User: The target is an Smr domain-containing protein from a Chitinophagaceae bacterium.

Target sequence: MMLYKAEEARDKMEAPLHVVDLHIEKLCYNYRGLSNAEIILLQLDTFEKYFHLAWVHHLGTLTVIHGVGKGTLKSEIHRWLKDRPEVRSFENRYHPLYGNGATVIQFAL

Starting nanobody, numbered sequentially: DVQLVESGGGLVQPGGSLRLSCAASESGRSFLLMAWYRQGPGEQRELVAVILLPGNAFYADSVKGRFTISRDNAKNMVYLLMSNLRPEDTAVYYCNRGSGGPWGQGTQVTVSS

The two are predicted to dock like this:
């Protein structure tokens, strides 16, 4: 591995978000051509990226809009959050536009 | 950064089986998903299978019913059991923790008719 990878430099420069919307239409313009496997992969990859960015930039909180659909996305995110030392708490929050489609994460520091 | 090492590839007859392994340099408990991709000669890398935390797995249509993805988080391992292999499955197989790099060297699977 190189000491200074372009990937690492990009991560340090990329701006965090306080709110990340994981609806597929926000992540991919031509989402109708994606398989279910491709959709869930993109959604979870995006979540993990912004979780890390929020943590390393010390934002304190992150709100994740995952929708209410089949519940797979919410369930996998919640399962993962329970096992993270960076997480003080999280709660599913009612959203005026998305119902129970959002989770608010409180970071430990 | 996470290092991913693929192994288990080889030359196999059509209809045969192989089990690919992916070793992660860090605990797999921190990963929401693990995936197998493949890249055939002259083709783009394509998603083959995704496994979420223990339980849910998703597959490309071309491999459904023939391939099984699994993971062992305690050992930081992800597996791809490939059965009823076809010449079209010939490719370099890569594992990854998401949709982007870093990519390992991959493991070559060759199914000769």
């Amino acid at each position: 591995m190189m000491l200074y990878k372009a990937e690492e430099a990009r991560d340090k420069m990329e701006a965090p978000l306080h709110v990340v919307d994981l609806h597929i239409e926000k992540l991919c313009y031509n989402y109708r051509g994606l398989s279910n496997a491709e959709i869930i992969l993109l959604q979870l990859d995006t979540f993990e990226k912004y979780f890390h960015l929020a943590w390393v930039h010390h934002l304190g909180t992150l709100t994740v809009i995952h929708g209410v659909g089949k519940g797979t996305l919410k369930s996998e995110i919640h399962r993962w959050l329970k096992d993270r030392p960076e997480v003080r708490s999280f709660e599913n929050r009612y959203h005026p536009l998305y119902g129970n489609g959002a989770t608010v994460i409180q970071f430990a520091l | 950064d996470v290092q991913l090492v693929e192994s288990g590839g080889g030359l196999v007859q059509p209809g045969g089986s192989l089990r690919l392994s992916c070793a992660a340099s860090e605990s797999g408990r921190s990963f929401l998903l693990m995936a197998w991709y493949r890249q055939g000669p002259g083709e783009q890398r394509e998603l083959v299978a995704v496994i979420l935390l223990p339980g849910n797995a998703f597959y490309a249509d071309s491999v459904k019913g023939r391939f099984t993805i699994s993971r062992d988080n305690a050992k930081n391992m992800v597996y791809l059991l490939m059965s009823n292999l076809r010449p079209e499955d010939t490719a370099v197989y890569y594992c990854n923790r998401g949709s982007g790099g870093p990519w390992g060297q991959g493991t070559q699977v060759t199914v000769s008719s």

Reply: All structures and effects on binding here are computed, not measured.

User: What happens to affinity when S30G/L53P/G98V is introduced into the binder?

Reply: Predicted affinity falls, so the parent stays. Binder L53 originally rests against target W80, which S30 grazes, and G98 lies near target L41 and D45. The variant has no reliable modelled placement, so no single swap can be blamed.

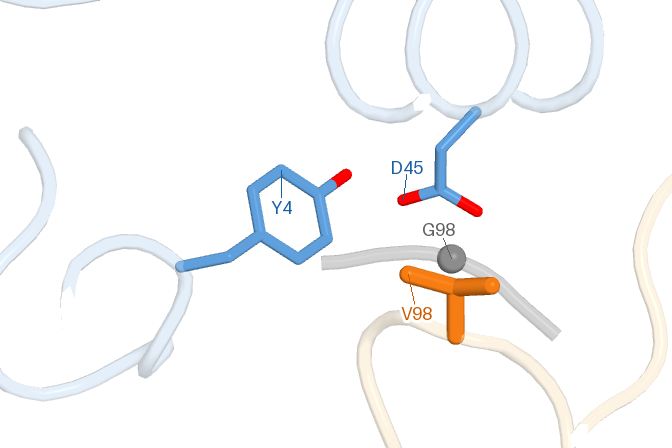
G98V near target Y4 and D45, with the old side chain gray, the new one orange and target residues blue. The close-ups each come from a single predicted structure, whose polar contacts are dashed; the text follows the consensus of the predictions, so the two can differ.

User: How does L33Y compare with the parent?

Reply: It outperforms the parent in predicted affinity and replaces it. In CDR1, tyrosine keeps leucine's contacts with target L41 and L44 and adds a hydrogen bond to D45. A ring tipped with a hydroxyl likely suits this greasy patch with an acidic edge.

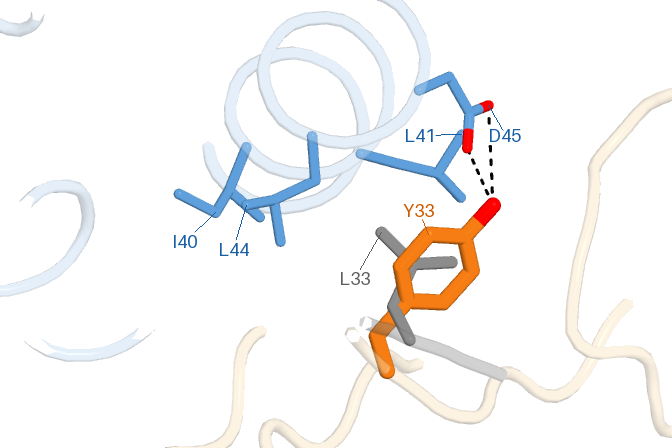
L33Y beside target I40, L41, L44 and D45.

User: Is S30N/Y33V/F58L a stronger binder, a weaker one, or no change?

Reply: Much weaker, by prediction, so it is dropped. V33 cannot reach target D45, position 30 loses its backbone hydrogen bond to target W80, and L58 in CDR2 gives up target N36 and T72. The whole binder shifts too, which blurs each swap's share.

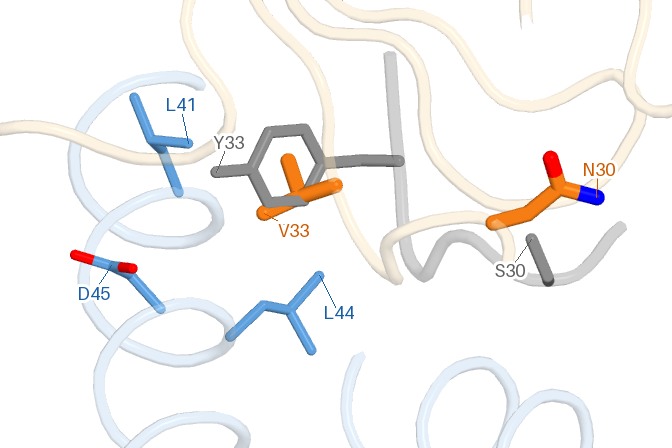
Y33V and S30N, with target L41, L44 and D45.

User: With P54S, does the binder become less sticky?

Reply: No, it is predicted to become stickier, and this is the new parent. Proline leans on target R79, whereas serine hydrogen-bonds to target E76 through both backbone and side chain. Proline has no backbone NH to donate, which may explain the gain.

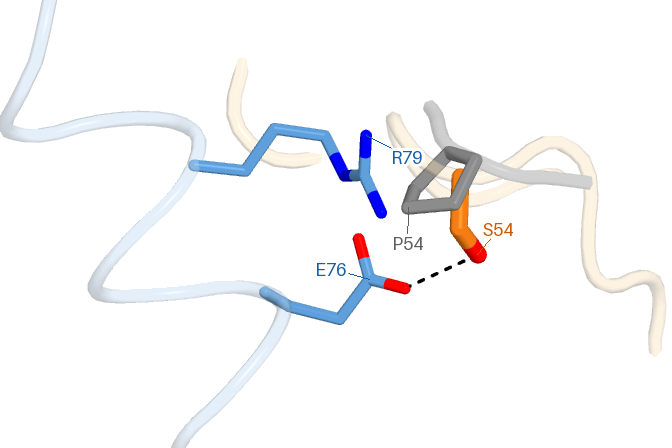
P54S beside target E76 and R79.

User: What does F31V/L32Q/Y33F do to affinity?

Reply: Computed affinity falls, and the parent stays. F33 keeps tyrosine's packing but lacks the hydroxyl that bonds to target D45. Q32 gains a hydrogen bond to the target's E76 backbone but loses L44, and V31 no longer brushes target W80. The changes at 32 and 33 are both plausible causes.

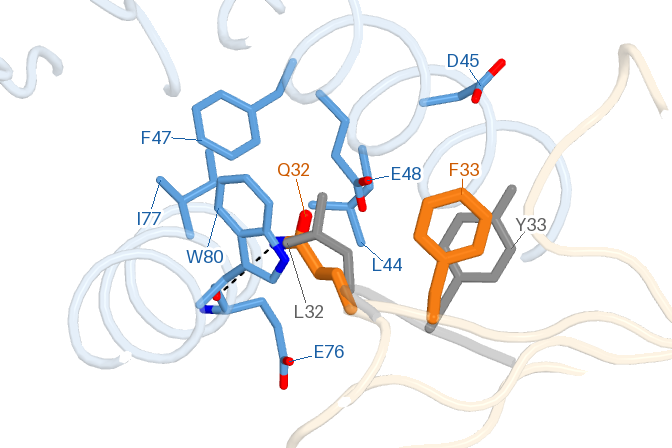
L32Q and Y33F among target L44, D45, F47, E48, E76, I77 and W80.

User: How does S99T measure up?

Reply: It closely matches the parent in the predictions and is not kept. Serine in CDR3 hydrogen-bonds to target D45, while threonine here only skims D45 and E48, so that bond seems dispensable in this setting.

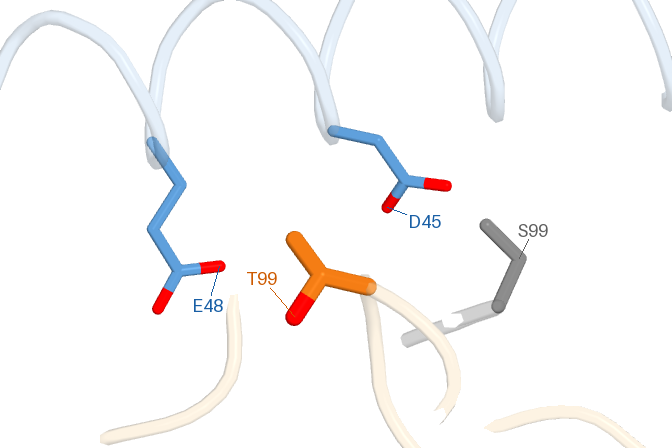
S99T near target D45 and E48.

User: Where does R97Y belong: stronger, weaker or unchanged?

Reply: Essentially unchanged in predicted binding, so R97 stays. Its salt bridge to target E48 disappears and tyrosine finds no lasting partner, suggesting that this charge pair contributes little.

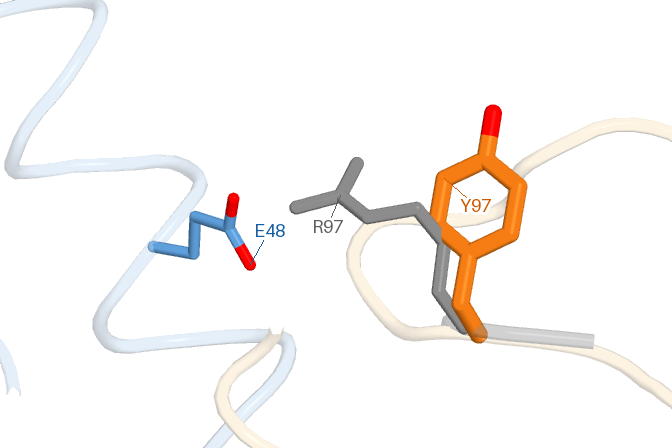
R97Y near target E48.

User: Does N56R/G98S/S99T make the binder less sticky?

Reply: No, it is modelled as stickier, and all three swaps carry forward. Binder N56 only grazes target E76, but the longer arginine hydrogen-bonds to T72. T99 now meets target L41 and bonds to D45 through backbone and side chain, while position 98 still just brushes D45. S99T alone is neutral, so the gain seems to need at least one of its companions.

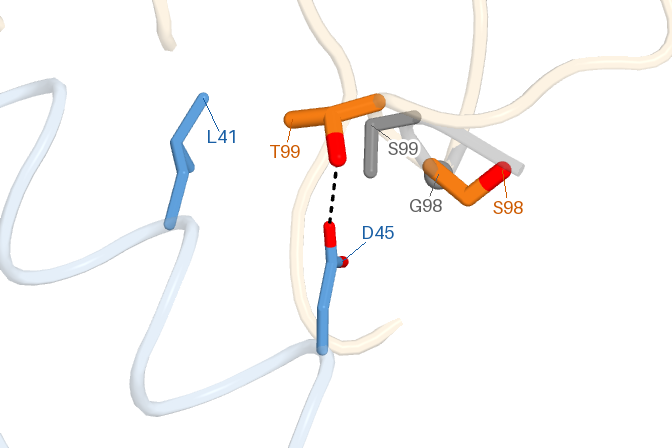
S99T and G98S beside target L41 and D45.

User: What happens to affinity with F31W/L32W/R56S?

Reply: Predicted affinity falls sharply, and the parent stays. W32 reaches beyond leucine's site to target E76 and I77, but the binder's backbone bonds from S30 to W80 and from T99 to D45 vanish. The bulky ring may displace its neighbours. S56 also loses target T72, and W31 holds no contact.

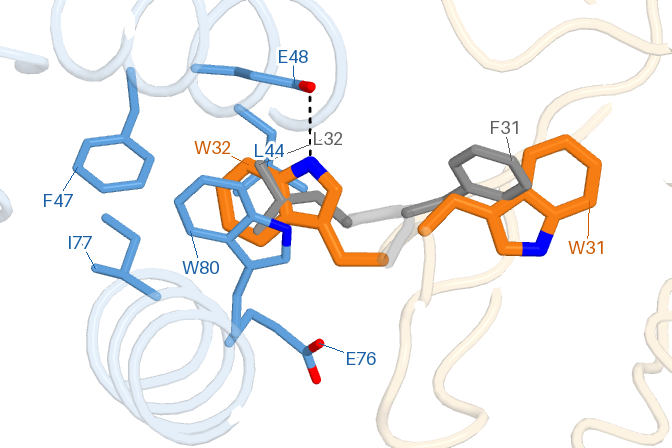
L32W and F31W, with target L44, F47, E48, E76, I77 and W80.

User: How does F31Y compare?

Reply: It is predicted to bind about as well as the parent and is not adopted. Either ring merely grazes target W80, so the added hydroxyl probably has little to do.

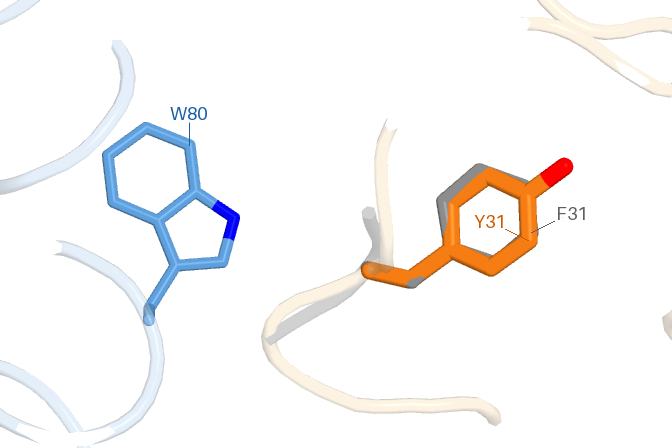
F31Y near target W80.

User: Stronger, weaker or no change for L32D/R97Q/T99S?

Reply: Far weaker in the predictions, so it is discarded. D32 abandons leucine's contacts with target L44, F47, E48 and W80. Q97 loses the E48 salt bridge, and S99 keeps only its side-chain bond to target D45. Since R97Y loses that bridge harmlessly, an acid facing a largely hydrophobic site is the likelier culprit, though it is not tested alone.

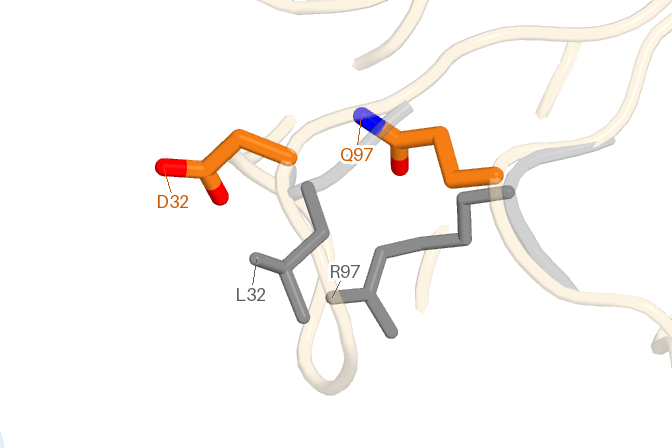
L32D and R97Q, with the old binder laid onto the new pose and no target residue close enough to draw.

User: Is the binder less sticky with Y33H?

Reply: Yes, it is predicted to be less sticky, so Y33 stays. Histidine still sits against target L41, L44 and D45 but makes no hydrogen bond to D45. This single swap suggests that a ring is not enough, and that the reach of tyrosine's hydroxyl matters.

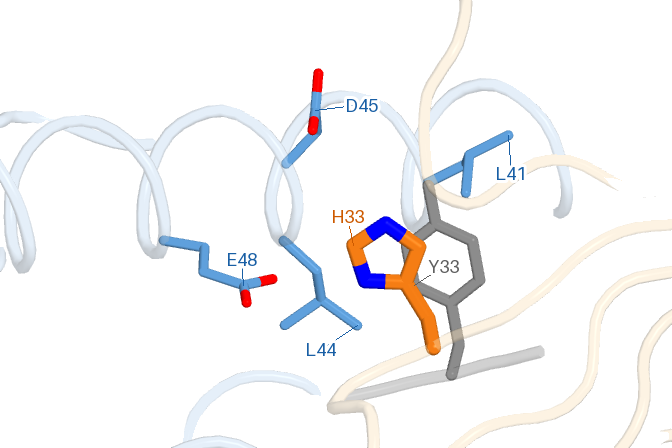
Y33H among target L41, L44, D45 and E48.

User: What is the effect of L52I on affinity?

Reply: Computed affinity drops, so L52 stays. Both side chains touch target E76, which leaves the result unexplained by their own contacts. Nearby, binder V50 loses target L41 and binder S54 loses R79, so isoleucine's branching may disturb CDR2.

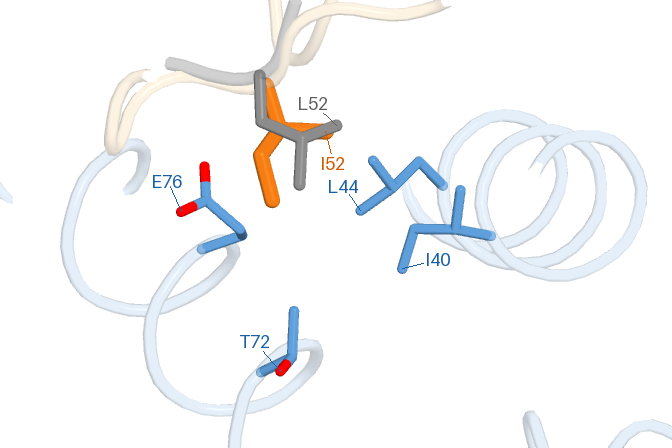
L52I among target I40, L44, T72 and E76.

User: How does L32F/A35S/L53V fare against the parent?

Reply: It falls far short in predicted affinity and is dropped. F32 adds target E76 and I77 to leucine's contacts, but V53 loses target W80 and the backbone bond to E76, and S35 loses a faint touch with target L41. As with W32, extra contacts from a large ring do not rescue the combination.

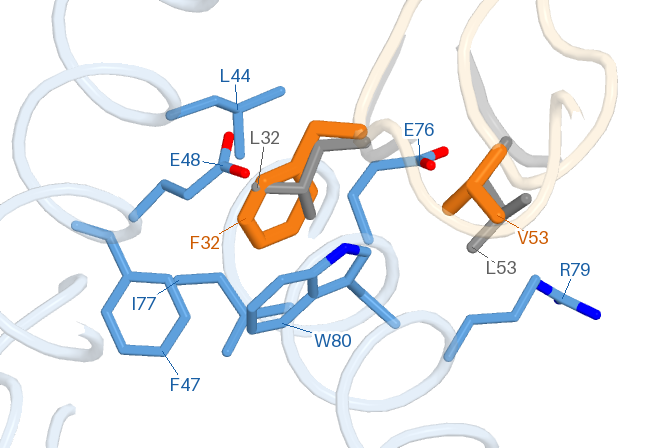
L32F and L53V among target L44, F47, E48, E76, I77, R79 and W80.

User: Which bin takes Y33S/S98M/T99H: stronger, weaker or unchanged?

Reply: Much weaker, as modelled, so the parent stays. M98 settles against target D45 and E48, but S33 and H99 lose their predecessors' hydrogen bonds to D45 and most of the packing around L41. The binder shifts, plausibly because both grips on D45 go together.

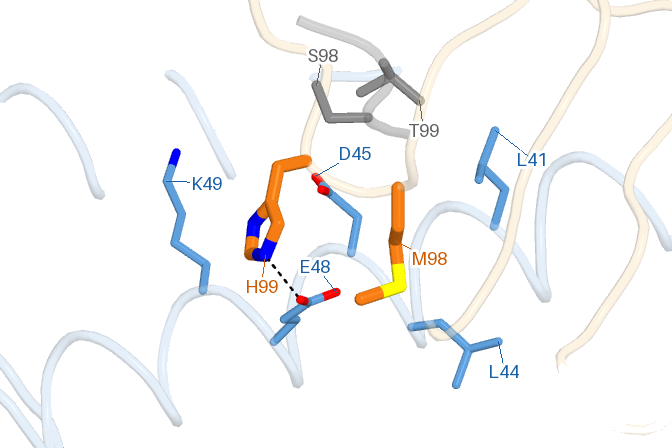
T99H and S98M near target L41, L44, D45, E48 and K49, with the old binder laid onto the new pose.

User: Does S54K/A57L/F58L reduce stickiness?

Reply: No, predicted stickiness rises, and this becomes the parent. K54 keeps the backbone bond to target E76, trades serine's side-chain bond to E76 for one to S75, and lies along S75, E76 and R79. Position 57 stays off the target, and L58 touches target A37 as phenylalanine does. The contacts point to lysine, but no variant isolates it.

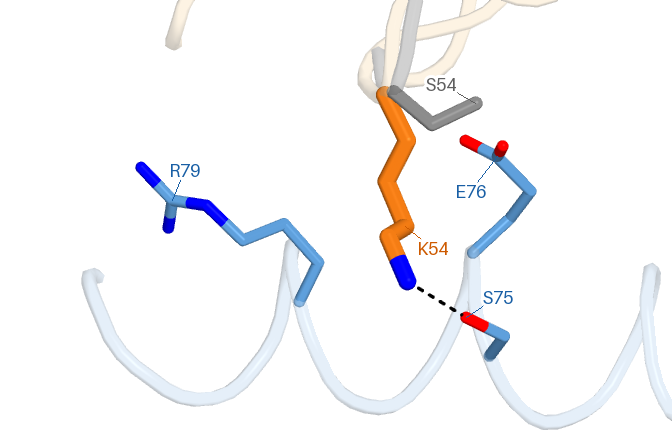
S54K beside target S75, E76 and R79.

User: What happens to affinity with R29N/L32R/K54T?

Reply: It is predicted to fall, so the parent stays. R32 forms salt bridges with target D45 and E48 but leaves L44, F47 and W80. T54 still bonds to target E76 but loses S75, and position 29 just brushes target R84 either way. The new charge pairs apparently cannot make up for the lost contacts.

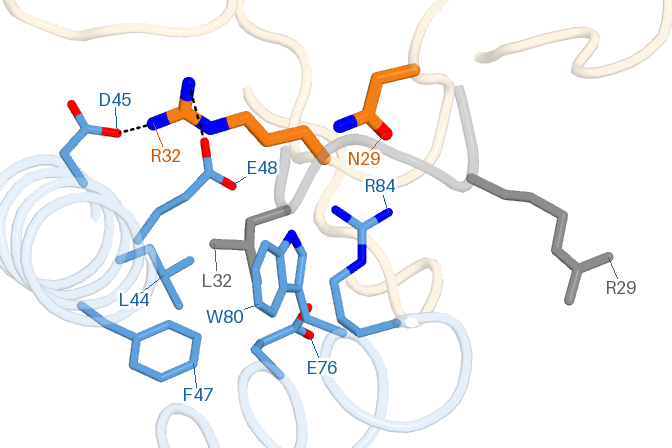
L32R and R29N, with target L44, D45, F47, E48, E76, W80 and R84.

User: Which design is best overall?

Reply: The one carrying L33Y/P54K/N56R/A57L/F58L/G98S/S99T. It is predicted to bind far better than the start, with a confidently modelled interface.

Its sequence: DVQLVESGGGLVQPGGSLRLSCAASESGRSFLYMAWYRQGPGEQRELVAVILLKGRLLYADSVKGRFTISRDNAKNMVYLLMSNLRPEDTAVYYCNRSTGGPWGQGTQVTVSS

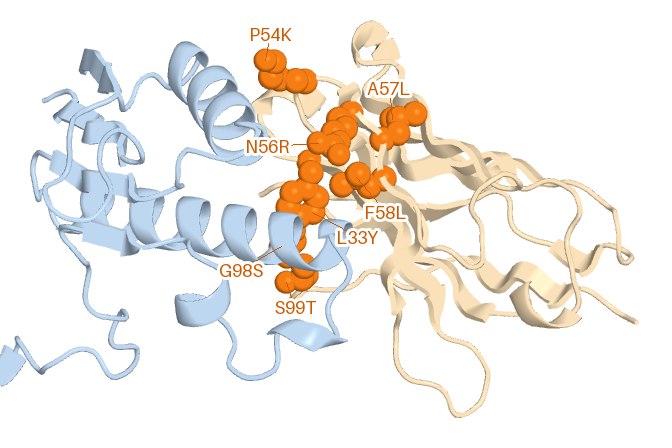
The final complex, with the target pale blue, the binder pale orange and side chains that differ from the start as orange spheres.

User: What does this target want from a binder?

Reply: The predictions favor hydrophobic cover on its helices, bordered by hydrogen bonds. In CDR1, they favor leucine at 32 against target L44, F47 and W80, and tyrosine at 33, spanning L41 and L44 to bond with D45. Threonine at binder 99 also holds D45, though it shows no benefit alone. Framework L47, with V50 and L58, covers the target's A37 to L41 stretch.

In CDR2, they favor leucines at 52 and 53, facing target E76, R79 and W80. Position 54 does best with a free backbone NH for E76 and a polar side chain, with lysine and arginine at 54 and 56 reaching target S75 and T72. Binder 31 and 97 each tolerate tyrosine without gain.

The predictions argue against losing the tyrosine at 33, isoleucine at 52 and proline at 54. Polar, charged or bulky aromatic replacements for L32 also look best avoided, although each appears only alongside other swaps.